# Mutating a minibinder against the chaperone NapD

The target is NapD from an unclassified Thalassotalea, possibly just one domain of it: MSETQEYHIASFISQIDVSQKDAAMQSIADTPGAEIHASNEQGKVVFTLEADNQGVIGQRADQLKLAPGMLTLAPVYHQYIEE

Our starting binder has 94 residues: KRKRKIYFTFYVYDKDNNGDDATVIPVNVEVDVDDIDADNDEQLEALFDYLTSQIPGFPKGILSFFNGDDDDDDDDDLELARAAFVKHIKKLLQ

Here is the predicted structure of the unmutated complex.
């Protein structure tokens, strides 16, 4: 049974290959806990990953680094609260 | 009961390296939940501005890293990050 209640949100900025924009953004959107907040014509995407555990966020970010059209992926901030 | 805190880690990119992998320097900050008014967007935006102003190179270092030499307007990237921050802190507090 779960016990410690934490909630984590990590924000990322990514540069994507514009020619593969649809695939890259779909990969983010398909990731559990992901939410796209903004993107522009130059292929910059701001998105977040949220989960109950920092390790889950790290795992999902690592998977996205390998997604088609994902050129770079950099964390901006990470915040969490304990309940 | 004790006061709850939100724990922030901001990532600052050190540009001393040769451009391969920038060194990421985590900067940890705590804020008491009691000091935050989740219904006041202006306060949340000011909080973002204040916290990031205390951290040299954030997020300007990230923007330079992505944009290289030529960029348009730092304000666009900061506005995106600020809006995301406001949305996320509300989510943490709900």
């Amino acid at each position: 049974m779960s016990e410690t209640q934490e909630y984590h949100i990590a924000s990322f900025i990514s540069q994507i290959d514009v020619s593969q924009k649809d695939a890259a953004m779909q990969s983010i959107a398909d990731t559990p806990g992901a939410e796209i907040h903004a993107s522009n014509e130059q292929g910059k995407v701001v998105f977040t990953l949220e989960a109950d555990n920092q390790g889950v966020i790290g795992q999902r970010a690592d998977q996205l680094k390998l997604a088609p059209g994902m050129l770079t992926l950099a964390p901006v901030y990470h915040q969490y609260i304990e309940e | 009961k004790r006061k709850r805190k939100i724990y922030f880690t901001f990532y600052v990119y050190d540009k001393d390296n040769n451009g391969d992998d920038a060194t990421v320097i985590p900067v940890n900050v705590e804020v008491d939940v009691d000091d935050i008014d989740a219904d006041n967007d202006e306060q949340l935006e000011a909080l973002f501005d204040y916290l990031t102003s205390q951290i040299p190179g954030f997020p300007k270092g990230i923007l330079s890293f992505f944009n290289g030499d030529d960029d348009d307007d730092d304000d666009d990237d900061l506005e995106l990050a600020r809006a995301a921050f406001v949305k996320h802190i509300k989510k943490l507090l709900q």

The site lies almost entirely on the target's strands. The binder's first strand pairs with target residues Val76 to Tyr80, while its second and third helices cover a neighbouring face that includes target Ile9, His37, Lys44 and Val46. Every structure and outcome here comes from prediction, with no experiment to confirm it.

## Asp77Ser/Leu80Phe

We begin in the binder's third helix, where Asp77 forms a salt bridge with target Lys44 and Leu80 rests on target Ala38 and Val46. The design ranks about level with the start. Neither new residue keeps a steady contact, so the old ones seem dispensable here.

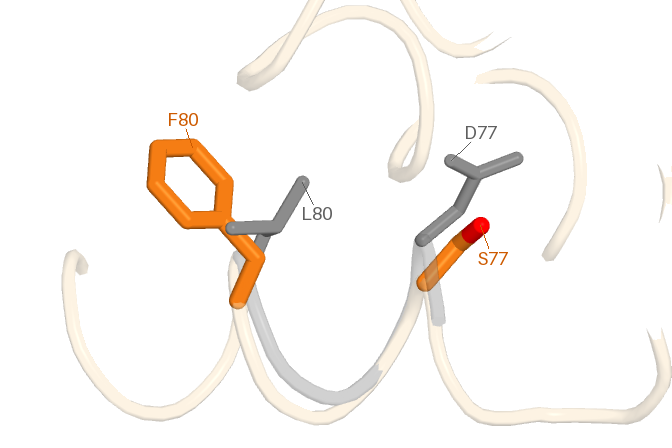
Leu80Phe and Asp77Ser, with the old binder overlaid on the new pose, old side chains gray and new ones orange; target residues, blue in these close-ups, are too distant to appear. Only one of the repeated predictions is pictured each time, with dashes for its possible hydrogen bonds; the description keeps to bonds found in a majority of the models.

## Phe66Tyr/Lys91Glu

Phe66, in the second helix, touches target Thr72 and Ala74, and Lys91, in the third, touches target Ile9 and pairs with target Glu35 and Glu50. Predicted binding is essentially unchanged. Tyr66 keeps Ala74, while Glu91 sits beside both target glutamates. We would expect repulsion, and the contacts don't explain why it is tolerated.

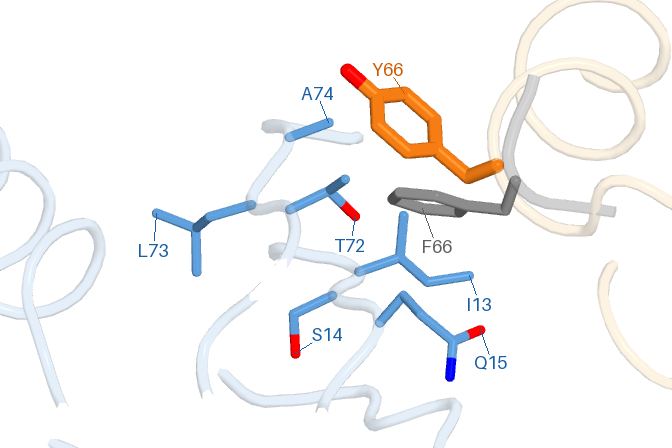
Phe66Tyr near target Ile13, Thr72 and Ala74.

## Tyr11Leu/Leu92Gln

Tyr11, on the binder's pairing strand, lies along target Pro75 to His78 and shares backbone hydrogen bonding with target Val76. Leu92 nestles among target Tyr7, Ile9 and Gln79 to Ile81. The design ranks worse, and its pose is too uncertain to interpret. Losing the ring or putting an amide in a largely hydrophobic patch could be responsible.

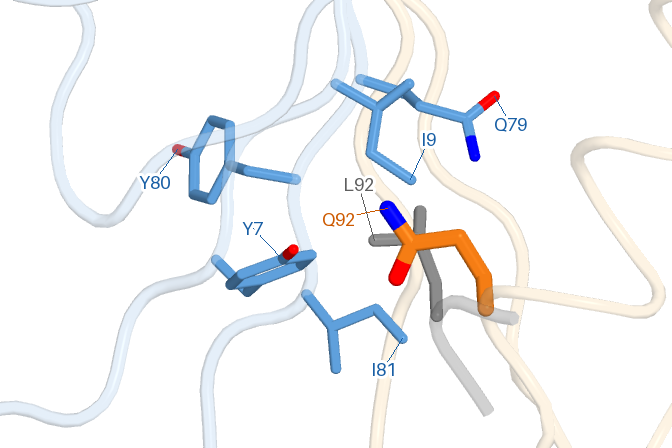
Leu92Gln amid target Tyr7, Ile9, Gln79, Tyr80 and Ile81.

## Phe8Met/His88Tyr

Binder Phe8 leans on target Gln79. His88, in the third helix, touches target Ile9 and hydrogen-bonds to target His37, Thr48 and Tyr77. There is no clear predicted gain or loss. Met8 keeps Gln79, and Tyr88 rests on Ile9 and Gln79 without those hydrogen bonds, suggesting that histidine's network is replaceable.

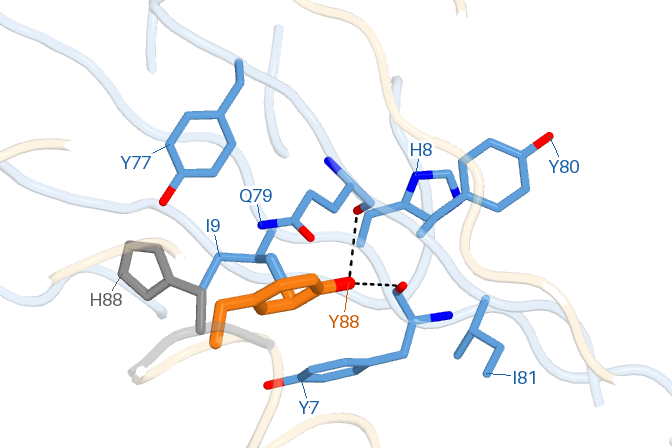
His88Tyr with target Ile9, Tyr77 and Gln79.

## Thr9Tyr/Tyr11Ser/Lys87Arg/His88Tyr

Binder Thr9 and Tyr11 pair through their backbones with target His78 and Val76. Binder Lys87 reaches target Glu35 and His37, and His88 has the network we just saw. These mutations are predicted to impair binding, and no reliable pose emerges. Tyr88 was tolerated before, so suspicion falls on the others, perhaps especially the second removal of Tyr11's ring.

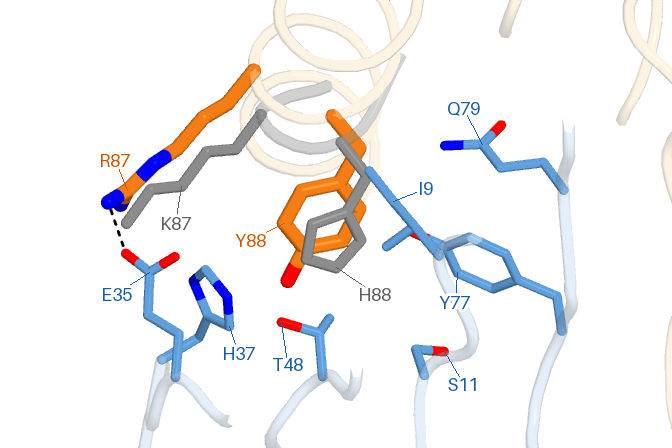
His88Tyr and Lys87Arg near target Glu35, His37, Thr48 and Tyr77.

## Phe66Leu/Ala81Met

Binder Phe66 sits on target Thr72 and Ala74, while Ala81, in the third helix, only grazes target Tyr77. We get a predicted gain, and this becomes the best design so far. Leu66 now contacts target Ile13, Ser14, Lys44 and Thr72 to Ala74, with a backbone hydrogen bond to Thr72. Met81 reaches target Ile13 and Val76. Both plausibly fill out a hydrophobic patch, though we cannot divide the credit.

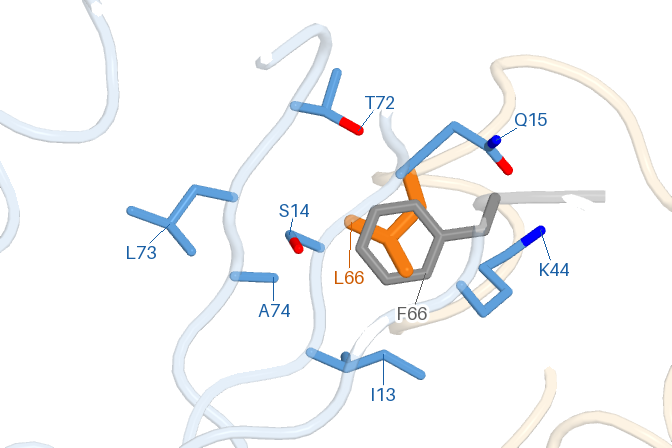
Phe66Leu among target Ile13, Ser14, Lys44, Thr72, Leu73 and Ala74.

## Phe65Ile/Asn67Asp

In the updated binder's second helix, Phe65 touches target Ala74 and Asn67 hydrogen-bonds to target Lys44. The ranking hardly moves, so we keep neither mutation. Ile65 has no lasting contact, and Asp67 merely brushes target Gln15 instead of pairing with the lysine. The old contacts probably contribute little.

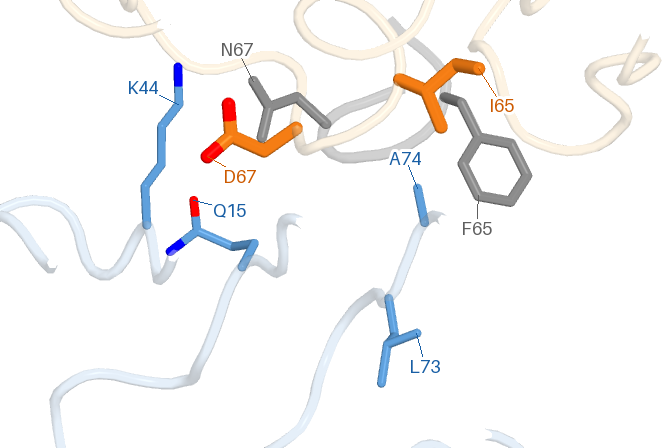
Asn67Asp and Phe65Ile near target Gln15, Lys44 and Ala74.

## Tyr11His/His88Lys

Binder Tyr11 still lies along target Pro75 to His78, and His88 touches target Ile9, His37, Thr48 and Tyr77. This design ranks alongside the best design so far. His11 retains Pro75 and the backbone pairing with target Val76, hinting that a smaller ring can suffice. Lys88 forms salt bridges with target Glu35 and Glu50, but binder Lys91 loses Glu35, so the charge pairing may partly be redistributed.

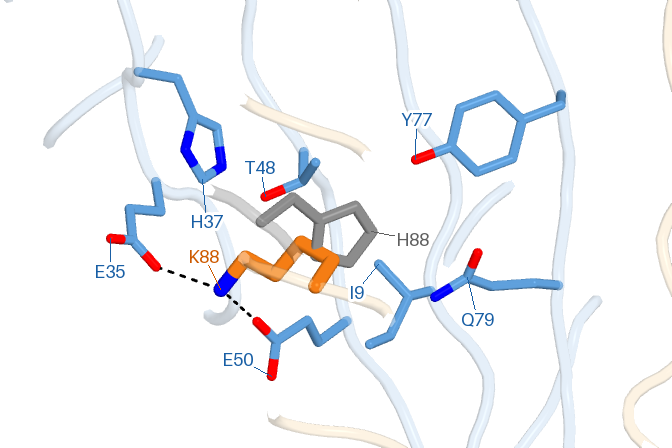
His88Lys with target Ile9, Glu35, His37, Thr48 and Glu50.

## Ile62Leu/Asp73Glu

Ile62, in the second helix, contacts target Ile13, Ala74 and Val76. Asp73, in the third, scarcely reaches target Gln42. The pair is predicted to improve binding, and we carry both forward. Leu62 keeps Ile13 and Val76, while Glu73 rests against Gln42 and forms a salt bridge with target Lys44. Glutamate's extra carbon may supply the necessary reach, although leucine's shape could also matter.

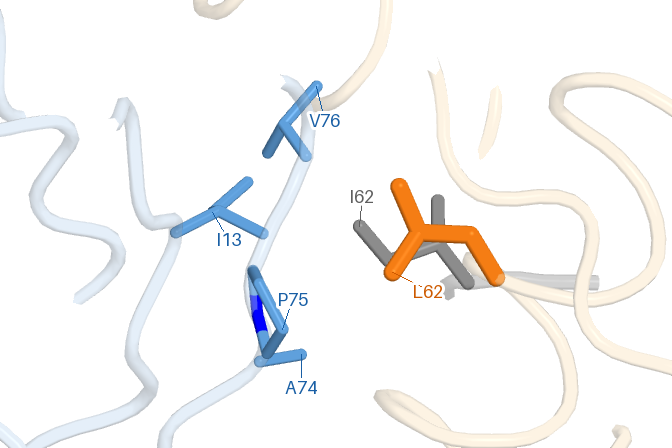
Ile62Leu beside target Ile13, Ala74, Pro75 and Val76.

## Met81Leu/His88Asn

Binder Met81 covers target Ile13 and Val76. His88 now touches target Ile9, Thr48, Tyr77 and Gln79, hydrogen-bonding to Tyr77. The design ranks better and becomes the best design so far. Leu81 keeps Val76 and adds a backbone hydrogen bond with Tyr77. Asn88 stays against Ile9 and hydrogen-bonds to target Ser11 and Gln79. A compact amide may suit these polar neighbours, but its effect is not isolated.

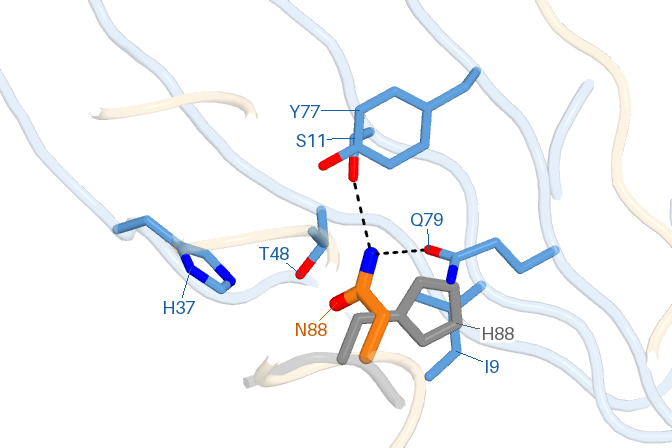
His88Asn near target Ile9, Ser11, Tyr77 and Gln79, with the old binder overlaid on the new pose.

## Asp74Ala/Asp76Glu

Neither of these third-helix aspartates has a steady partner on the target. The prediction stays about the same. Their replacements also stay clear of the target, which probably explains why removing one charge and extending another matters so little.

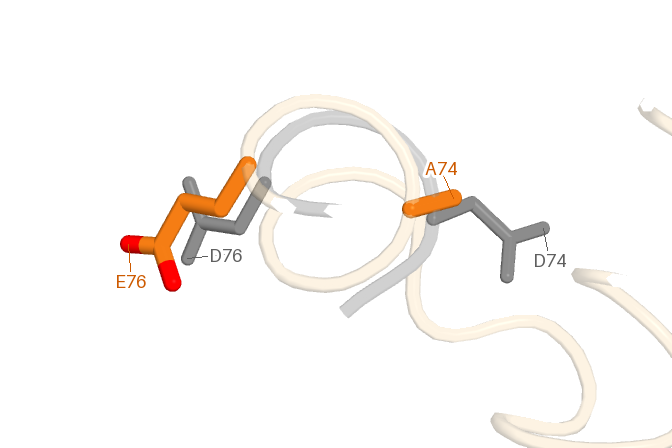
Asp74Ala and Asp76Glu, with no target residue near enough to draw.

## Leu62Ile/Leu66Phe/Glu73Asp/Asn88His

These mutations restore starting residues. Going in, binder Leu62 touches target Ile13 and Val76, and Leu66 touches just Ile13. Glu73 bonds with target Gln42 and Lys44, and Asn88 with target Ser11 and Gln79. The result is a large predicted loss.

Asp73 loses its partners, His88 hydrogen-bonds to target His37 and Tyr77 instead, and binder Leu81 loses its backbone bond with Tyr77. Yet Ile62 and Phe66 touch more of the target than the leucines did, so broader contact need not mean a better fit. The outcome supports the displaced residues as a group.

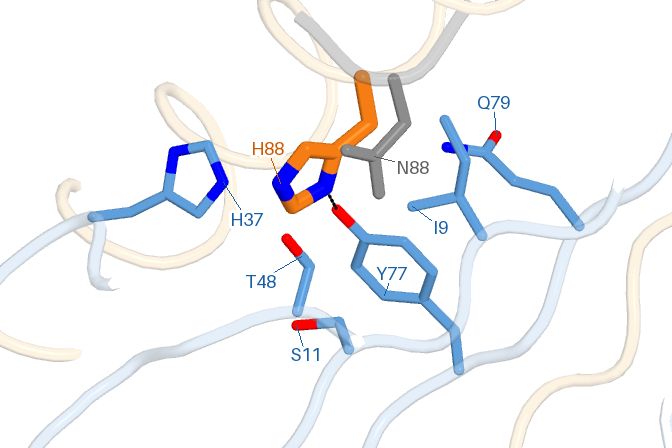
Asn88His with target Ser11, His37, Tyr77 and Gln79.

## Lys5Leu/Asp77Ile

Lys5, on the binder's first strand, skims target Tyr80 to Glu82. Asp77 touches target Ile13 and pairs with target Lys44. Predicted binding shows no real change. Leu5 remains peripheral, and Ile77 touches both of aspartate's partners without the salt bridge. As with serine earlier, the charge at 77 appears optional.

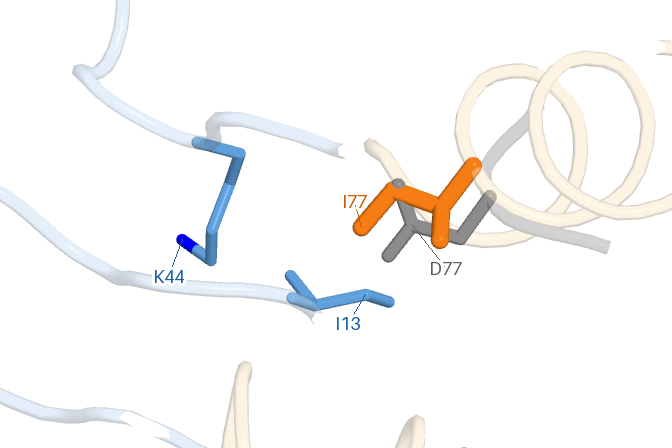
Asp77Ile beside target Ile13 and Lys44.

## Tyr7Arg/Phe65Tyr/Ala84Val/Ile89Thr

Binder Tyr7 lies against target Tyr80 and pairs with its backbone, while Phe65 now has no steady contact. In the third helix, Ala84 touches target His37 and Ile89 just reaches target Gln79. Together the mutations give a predicted gain, and all are kept.

Arg7 preserves the Tyr80 contacts and adds a salt bridge to target Glu82. Thr89 hydrogen-bonds to Gln79, Val84 stays on His37, and Tyr65 grazes target Ala74. The new polar pairings are a plausible explanation, though neither is tested alone.

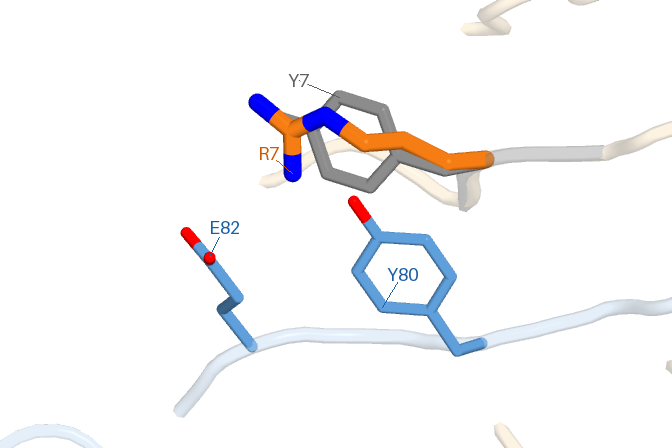
Tyr7Arg with target Tyr80 and Glu82.

## Arg2Asn/Leu80Ile

Arg2, in the binder's opening loop, has no persistent contact, while Leu80 sits on target Ala38 and Val46. The design ranks level with the best design so far. Asn2 stays free and Ile80 keeps the same partners, as we might expect from a similarly sized hydrophobic side chain.

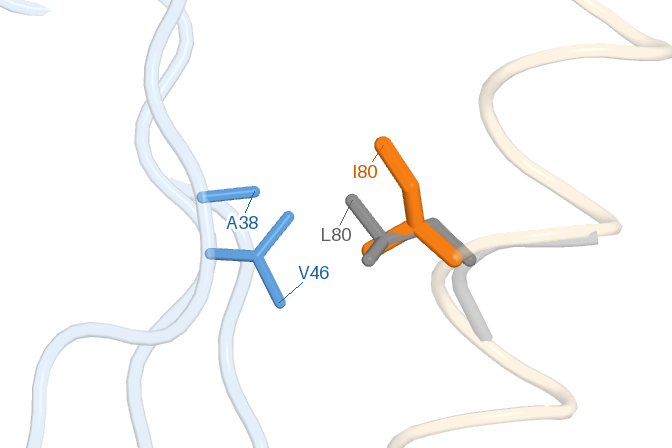
Leu80Ile against target Ala38 and Val46.

## Arg4Tyr/Leu62Lys/Val84Ile/Lys91Thr

Binder Arg4 touches target Ile81, Leu62 touches target Val76, and Val84 touches target His37. Lys91 lies on target Ile9 and pairs with target Glu35 and Glu50. This combination is predicted to impair binding.

Tyr4 shifts to target Glu83, Ile84 keeps His37, and Thr91 keeps only Ile9. Lys62 leaves Val76 for target Ala74, and binder Glu73 loses its salt bridge to target Lys44. Since Glu91 was tolerated earlier, a charge at the hydrophobic position 62 seems a likelier culprit than losing Lys91.

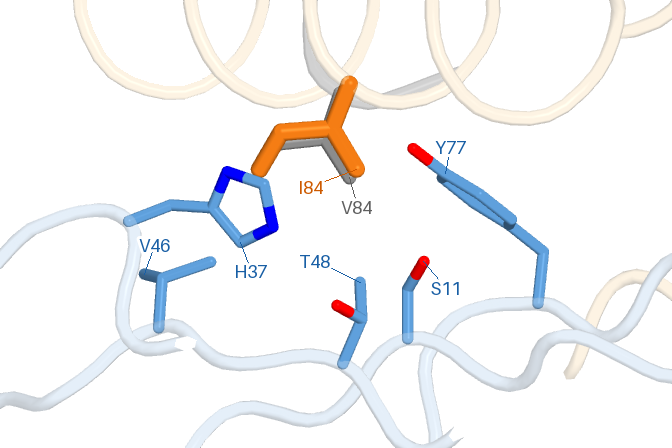
Val84Ile near target His37, Val46 and Thr48.

## The resulting binder

The best design overall comes from the Tyr7Arg/Phe65Tyr/Ala84Val/Ile89Thr step: KRKRKIRFTFYVYDKDNNGDDATVIPVNVEVDVDDIDADNDEQLEALFDYLTSQIPGFPKGLLSYLNGDDDDEDDDDLELLRAVFVKNTKKLLQ

It also carries Ile62Leu, Phe66Leu, Asp73Glu, Ala81Leu and His88Asn relative to the start. It ranks far better than that starting binder, with a confidently predicted interface.

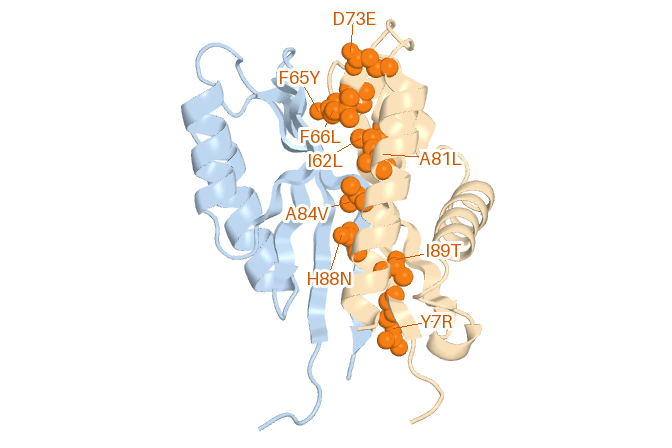
The whole final complex, with the target pale blue, the binder pale orange and side chains that differ from the start as orange spheres.

So what does this target want? The predictions favor a strand whose positions 7, 9 and 11 pair with the backbone of target Tyr80, His78 and Val76, with an aromatic ring at 11. They favor leucines at binder positions 62, 66 and 81 over target Ile13 and Val76, and retain Leu92 in the patch around target Tyr7, Ile9 and Ile81.

Around these, they favor polar side chains that reach a partner: binder Arg7 for target Glu82, Glu73 for target Lys44, Asn88 for target Ser11 and Gln79, and Thr89 for that same glutamine. Binder positions 74, 76, 77 and 80 look permissive.

The predictions argue against removing the ring at 11, making 92 polar, placing a charge at 62, or restoring the starting residues at 62, 66, 73 and 88 together. Each warning, like each gain, rests on mutations made in combination.